User: The target is ubiquinone/menaquinone biosynthesis C-methylase UbiE from Actinomycetes: MTTMTNADQYEVIGGGFTEPLLAAAAITTGDRILDIGCGYGATTRAAALRSGSGLALGNDVNPAMVAAARESSAGIPNVTFEAGDAQIHPFPDGGFDVAVSRFGVMFFADPVAAFANIGRALRPGGRLAIAAVGRPEDNDLPALLASAIPGADNVHALSDPAYLTAVLDDAGFTEITVSPVATTITLAGGPEQAAGFLSEWGAFRDFLAPERHATVIAALARAAQPFRTGRGIRLRSSAWLAGATRPPSHHPRMP

The starting nanobody is: EVKLVESGGGLVQPGGSLRLSCAASGGVSNAAYSGWYRQTPGKQRDLVADINTEDSIVYGDSVKGRFTISRDNTKNTVYLQMNSLKPEDTAVYYCARTRVFQIGGGLGGIVYWGQGTQVTVSS

This is the structural model for those sequences.
Amino acid sequence: MTTMTNADQYEVIGGGFTEPLLAAAAITTGDRILDIGCGYGATTRAAALRSGSGLALGNDVNPAMVAAARESSAGIPNVTFEAGDAQIHPFPDGGFDVAVSRFGVMFFADPVAAFANIGRALRPGGRLAIAAVGRPEDNDLPALLASAIPGADNVHALSDPAYLTAVLDDAGFTEITVSPVATTITLAGGPEQAAGFLSEWGAFRDFLAPERHATVIAALARAAQPFRTGRGIRLRSSAWLAGATRPPSHHPRMP
Amino acid sequence: EVKLVESGGGLVQPGGSLRLSCAASGGVSNAAYSGWYRQTPGKQRDLVADINTEDSIVYGDSVKGRFTISRDNTKNTVYLQMNSLKPEDTAVYYCARTRVFQIGGGLGGIVYWGQGTQVTVSS
């Protein structure tokens, strides 16, 4: 079996949300797109393709991800990447028509400040579309991971739709919508193969003591067992798909 | 700001005991793993012991049966009781706290380190 790249593994987990996200973003030809938390760049490239004559800028706090995104996007003229913390990064004021994020907005220290900064990067009337991990009871993967690696389920900061709406409102956005989108993650093979995939995808060998590696892989395999089907390990995945607009006028709520 | 404050190191005779403490403040109070590593000059840090939030404990092979890790969540403090100390236990001991998170669809971790405390077992 050919070993999947880390980029491919990201798309097995999150890729099912890209089409709903970009449909909600309503990208049109010529749009300048900001992609927050771009990872390996798959969403950035998909957004650029939809914009045609436009462009997409991917932003990620991790410089190693930006380097990988640049490498995998070599030869695509309307895609660029930069490193920075989107909460404070000096994006061009009004420089974008659309901002998108596939699971890149759940980890800000100050979410209101972060979304306000993203809003300032949008032109007046520009749009935000995000996918944020939904409620714990609707998602199998975070709990599966946390059974082996405590804290691996720390992804639900925006999982209350009333809180998500309040954060976007406080950041100065209008026309706020929040709706559920669900998909299924399918990991090929049985529980041991799924544990191997998750260990590579999660890269836990980079931050856990070597003495824990075999035990964690075994725990992942055990936790995957209830999700076994004839088609592999199948996990429910649900996100809040949120849309919002930077107000089209010069109101005091938006700088 | 994250702060890890180690105490309890020092000089001890072979066969003696020491107790190390590591108090944490800032954003690491909910660390998934807390523990101790040790390093001699020119070598990488080796695991001595860690404990997770569910009280799962792992020890390095050379310290099993002699060292005990424990924690006090109300003080956000992790302890290492070191008994039957040997000259080969001489090292700088570092407190470590590991936060686990997901970003961009991947799983990540950050390890925060203390400044280190010297333990010397004289022969």

Where do they meet?

Expert: The binder's CDR3 lies against target loop residues around I149 to V155, along with W201 and F207. CDR1, CDR2 and the framework cover target P150 and the region from L208 to R212, where binder D50 forms a salt bridge with R212. Numbering is sequential along each chain rather than an antibody scheme. All structures and effects come from comparing computed predictions, not from measurements.

User: What does Y33->R + V100->L do to the binder?

Expert: Predicted binding is far weaker, so the start remains the reference, the best design so far. Y33 originally rests against target P150, L208 and R212, and V100 against I149, G151, A152 and F207. The mutant cannot be placed reliably, leaving its contacts unknown and neither substitution singled out.

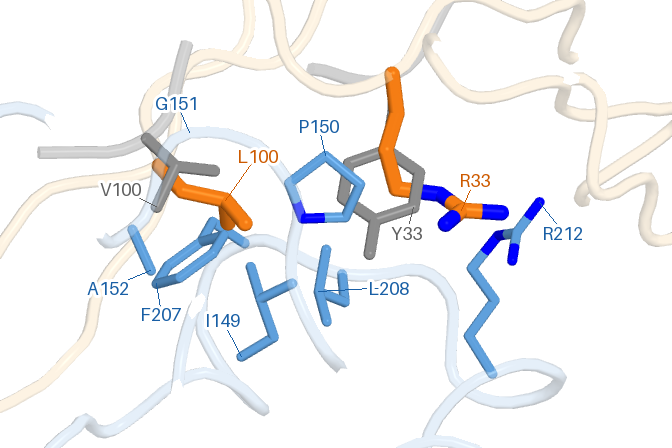
Y33->R + V100->L laid onto the earlier pose near target P150, F207 and R212, with old side chains gray, new ones orange and target residues blue. Here and below, any dashes link polar atoms that lie close in one sampled model; the text counts only contacts that most of the models share.

User: How about G108->V + G109->M?

Expert: This pair reduces predicted binding and is dropped. Both glycines graze target F207, whereas V108 reaches target F107 and M109 meets A203, F204 and F207. Contacts also shift around target P150, and binder L47 loses target E211, so the added bulk may disturb the wider fit.

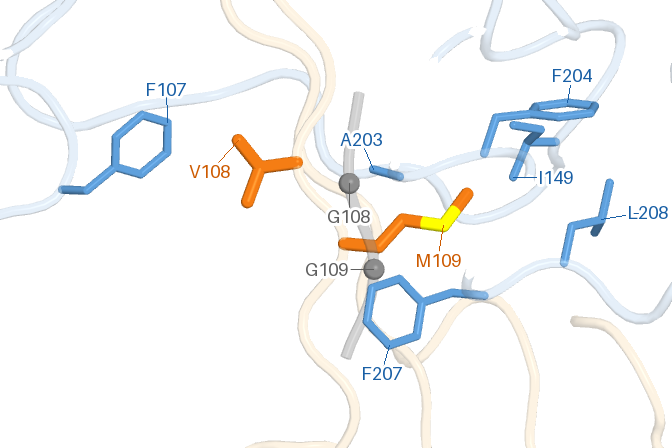
G108->V + G109->M with target F107, A203, F204 and F207.

User: And G108->T alone?

Expert: Predicted binding is stronger, and this mutant becomes the reference. Threonine only brushes target A203 and F207, much as glycine brushes G202 and F207. Among several shifts elsewhere, binder T53 gains a hydrogen bond to the target's P150 backbone. Replacing a flexible glycine may steady CDR3.

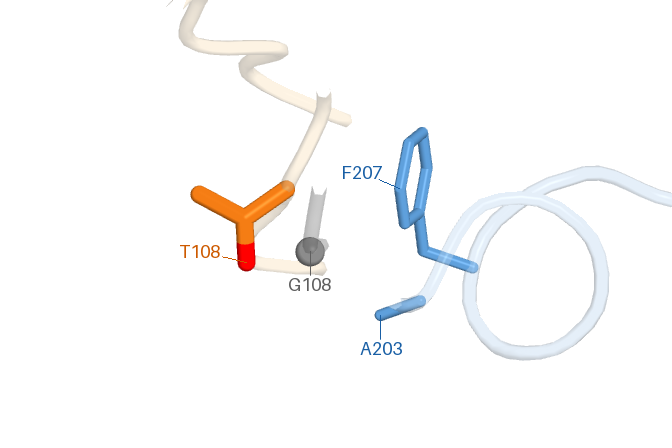
G108->T beside target A203 and F207.

User: What happens with T98->A?

Expert: It weakens predicted binding, so T98 stays. Either side chain makes only marginal contact with target F207, and binder L107 gains a contact with target F204. The contacts do not explain the loss.

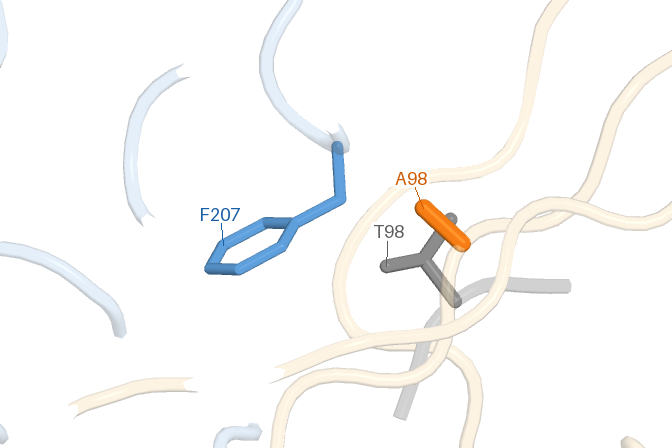
T98->A next to target F207.

User: What about Q102->I?

Expert: Predicted binding is improved, and I102 joins the reference. Glutamine lies against target P142, L145 and N154, with a backbone hydrogen bond to D153. Isoleucine keeps these and adds A146, A152 and a backbone bond to V155. Its branched, nonpolar side chain probably suits this largely hydrophobic patch and favors an extended backbone that pairs with the target loop.

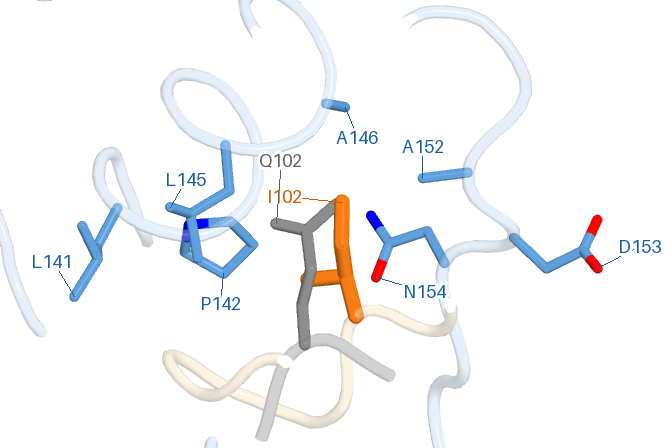
Q102->I among target P142, L145, A146, A152 and N154.

User: Does L107->V matter?

Expert: Predicted binding is essentially unchanged, and leucine is retained. It touches target L145, I149 and F204, while the shorter valine exchanges I149 for G202 and F207. One nonpolar contact may compensate for another.

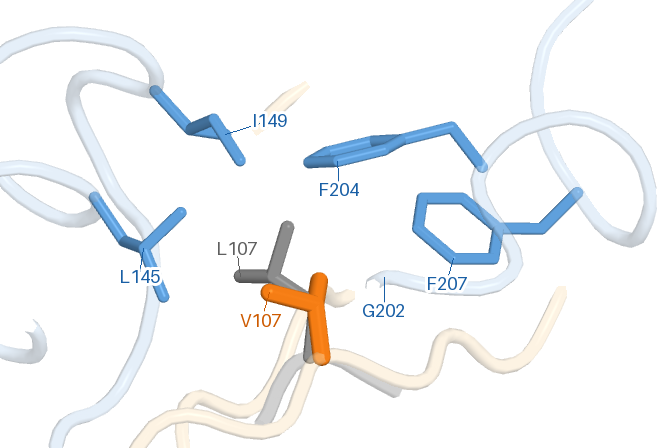
L107->V with target L145, I149, G202, F204 and F207.

User: How does E54->Y + G104->F fare?

Expert: The mutant is about level with the reference in predicted binding and is not kept. Position 54 meets target P150 either way. G104 skims target V133 and P142, while phenylalanine reaches target I13, G14, F103 and V133. A larger contact surface need not bring a net gain.

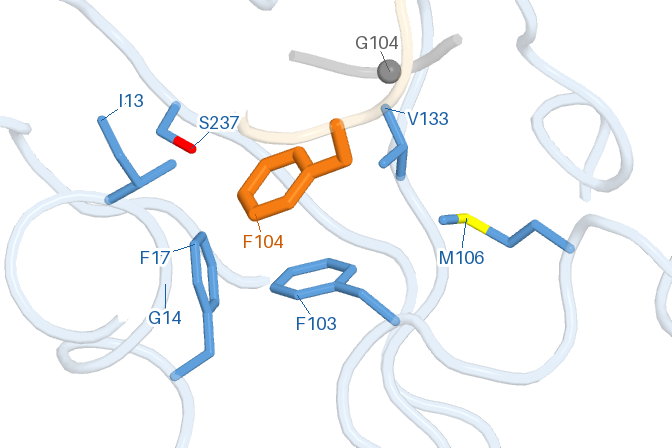
G104->F amid target I13, G14, F103 and V133.

User: And T108->S?

Expert: Predicted binding holds steady, and T108 remains. Both residues lightly touch target F207, and binder L107 picks up target G202. Threonine's methyl group seems dispensable, consistent with a role in loop shape.

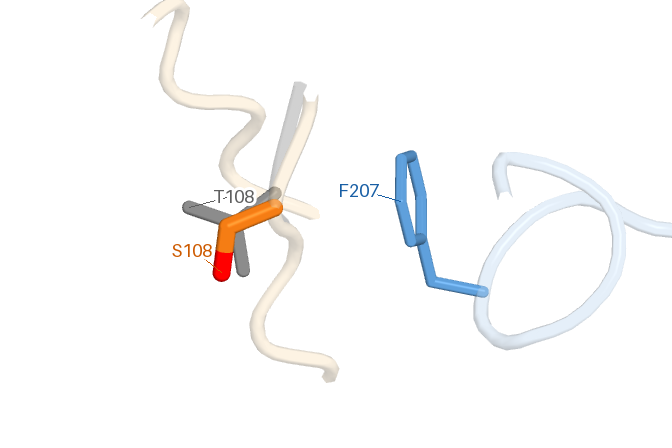
T108->S beside target F207.

User: What comes of V58->A + L107->V?

Expert: There is little change in predicted binding, so neither is adopted. Alanine keeps V58's contact with target R212 but loses E211. V107 trades target I149 for F207 and adds a backbone hydrogen bond to A203. These effects may be small or may cancel.

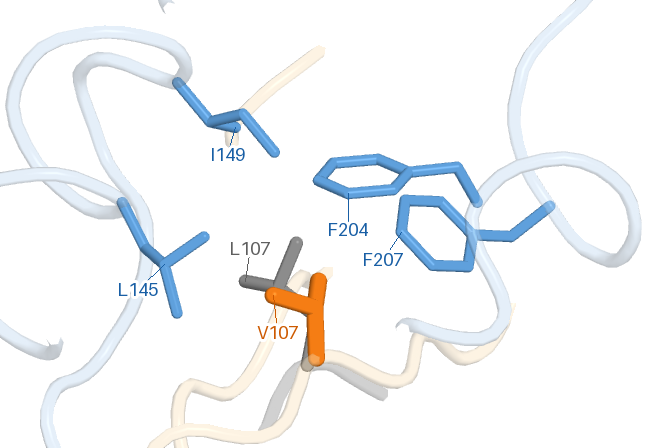
L107->V near target L145, I149, F204 and F207.

User: What about T98->I + G105->L?

Expert: Together they strengthen predicted binding and make the new reference. I98 settles against target F207 and L208, which threonine scarcely reaches. In place of glycine's glancing contacts, L105 nestles among target I13, V133, L141 and P142, and its backbone hydrogen-bonds to W201. Both plausibly bury more hydrophobic surface, but their contributions cannot be separated.

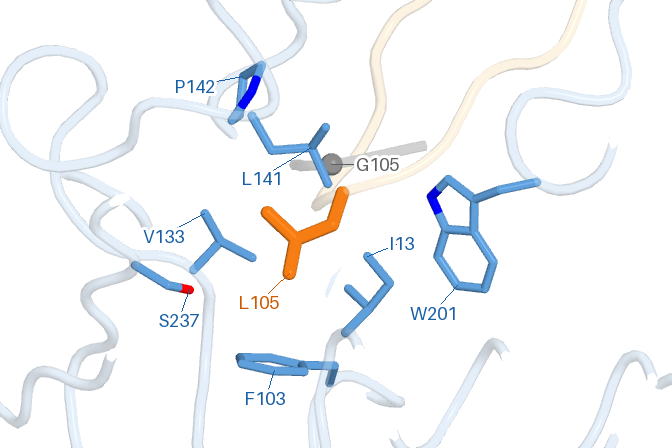
G105->L among target I13, V133, L141, P142 and W201.

User: What does E54->V do?

Expert: It leaves predicted binding about the same, so E54 stays. Valine leans on target P150 as glutamate does, suggesting that this contact does not need a charge.

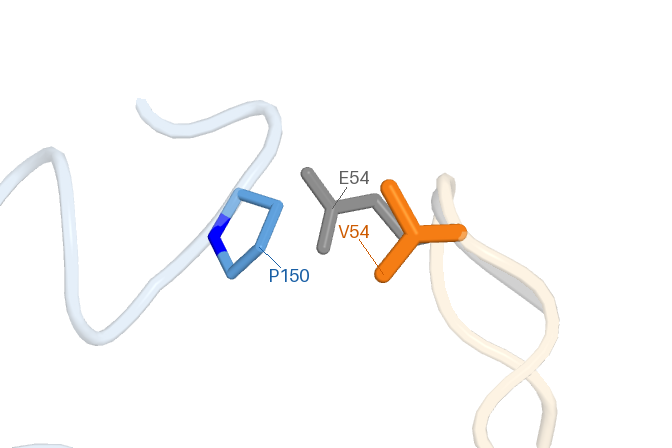
E54->V next to target P150.

User: How about R99->K?

Expert: Predicted binding is effectively unchanged, and the reference keeps arginine. R99 forms a salt bridge with target D153, whereas lysine has no consistent partner. The bridge may add little, perhaps because pairing charges costs them favorable interactions with water.

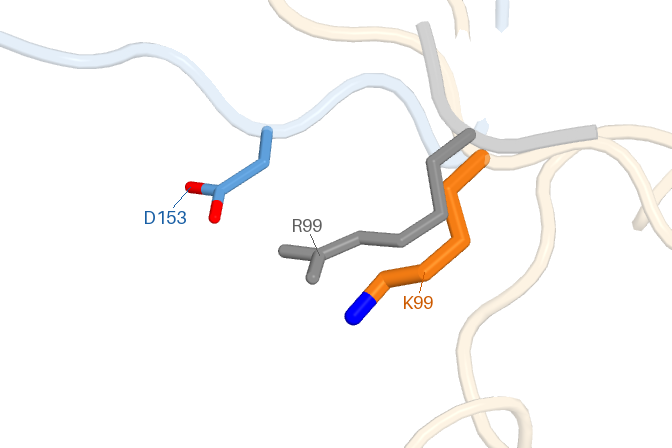
R99->K with target D153.

User: And V58->W + L107->V?

Expert: Weaker predicted binding rules this mutant out. Tryptophan retains target E211 but loses R212, while position 107 moves from target L145 and I149 to G202, F204 and F207, with a backbone bond to A203. Since L107->V alone is neutral in an earlier reference, the bulky tryptophan is the likelier cause, though it is not isolated.

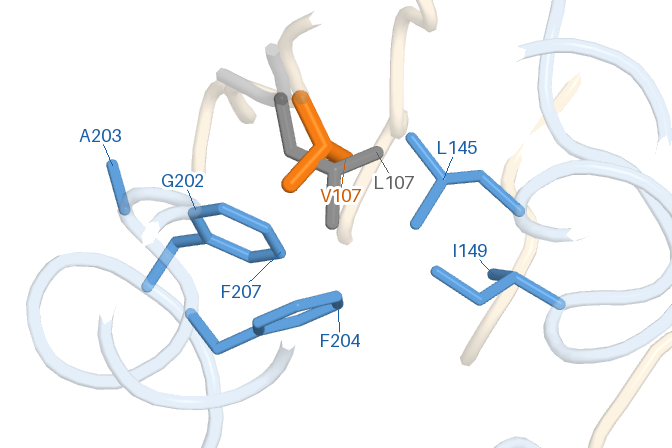
L107->V with target L145, I149, A203, F204 and F207.

User: What is the effect of R99->H + V100->K?

Expert: Predicted binding is greatly reduced, and the reference stands. H99 lacks the salt bridge to target D153. K100 hydrogen-bonds to the target backbone at F204 and D206 but gives up valine's contact with F207. Binder I98 and L105 also lose target L208 and L141, respectively. Burying a charge in valine's nonpolar site may be costly, although histidine could contribute too.

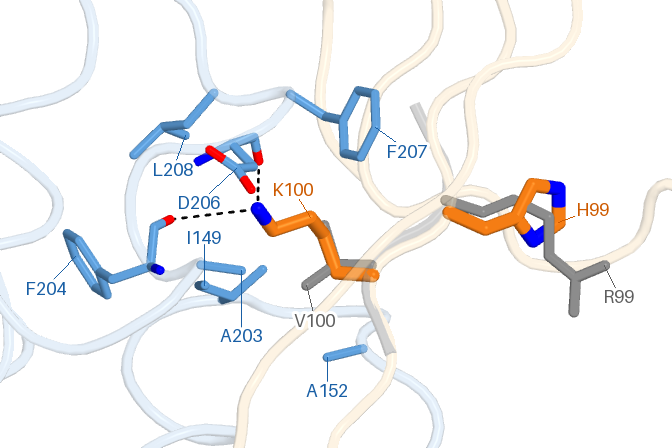
R99->H + V100->K near target I149, A152, F204, D206 and F207.

User: What about R99->N?

Expert: Predicted binding stays about level, and R99 is retained. Asparagine, like lysine, loses the bridge to target D153 without finding another lasting contact. Losing that bridge is therefore unlikely to explain the previous mutant's large drop.

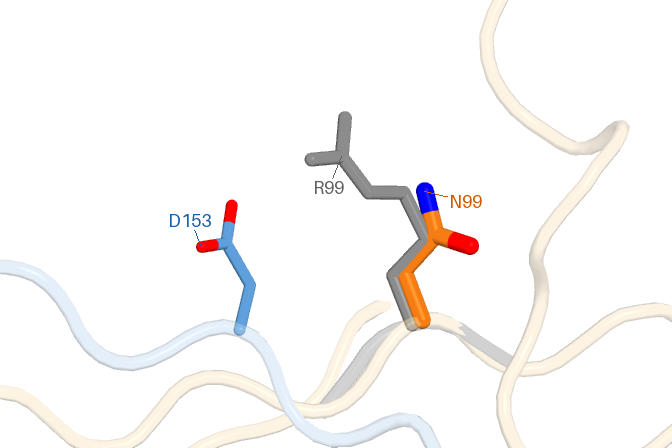
R99->N beside target D153.

User: How does S29->G + L107->V compare?

Expert: It makes no appreciable difference to predicted binding and is not carried forward. Neither serine nor glycine at 29 steadily engages the target. V107 keeps target L145 and again swaps I149 for F207, apparently an even exchange.

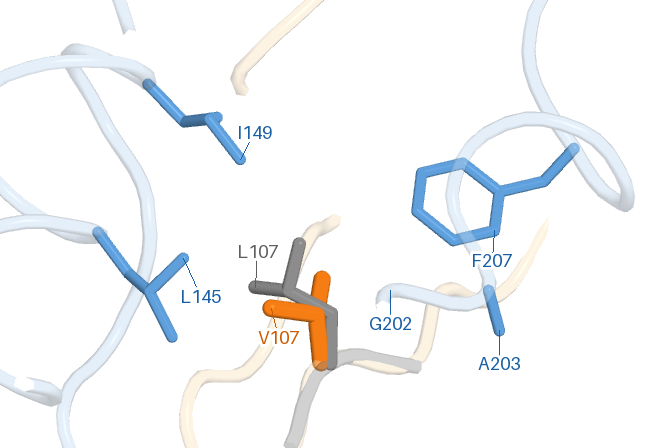
L107->V among target L145, I149 and F207.

User: And N52->M + V58->E?

Expert: The pair gives weaker predicted binding and is set aside. M52 sits more closely against target P150 than asparagine does, but binder T53 loses its hydrogen bond there. E58 keeps target R212 and hydrogen-bonds to T215 while losing E211. Repulsion between the glutamates or the disturbance near P150 could be responsible.

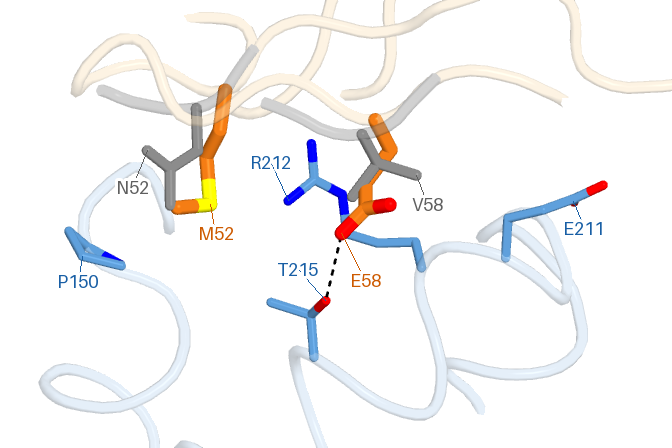
N52->M + V58->E with target P150, E211, R212 and T215.

User: Which design ranks best overall?

Expert: The one carrying T98->I + Q102->I + G105->L + G108->T, with far stronger predicted binding than the start and a confidently modelled interface. Its sequence is: EVKLVESGGGLVQPGGSLRLSCAASGGVSNAAYSGWYRQTPGKQRDLVADINTEDSIVYGDSVKGRFTISRDNTKNTVYLQMNSLKPEDTAVYYCARIRVFIIGLGLTGIVYWGQGTQVTVSS

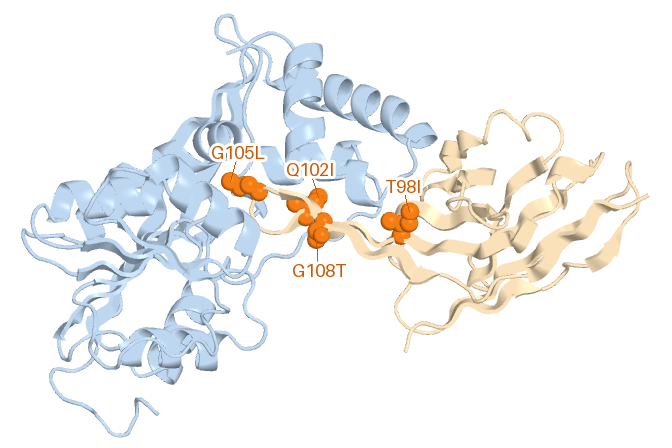
The whole final complex, with the target pale blue, the binder pale orange and side chains differing from the start as orange spheres.

User: What does this target want from a binder?

Expert: The predictions favor aliphatic side chains along CDR3. Binder I102 fits the target helix around P142 to A146, and V100 sits by I149 and F207, with both backbones pairing to D153. I98 and L105, supported as a pair, cover the target patches around F207 and V133. Position 108 suits a small threonine or serine.

Outside CDR3, the preferred model surrounds target R212 with the binder's aromatic Y33, acidic D50, polar S56 and compact V58, while T53 bonds to target P150. Binder positions 54, 99 and 107 tolerate some variation.

The predictions caution against positive charge at 100, bulk or negative charge at 58, enlarging 108 and 109 together, and Y33->R + V100->L, though each warning rests on paired substitutions.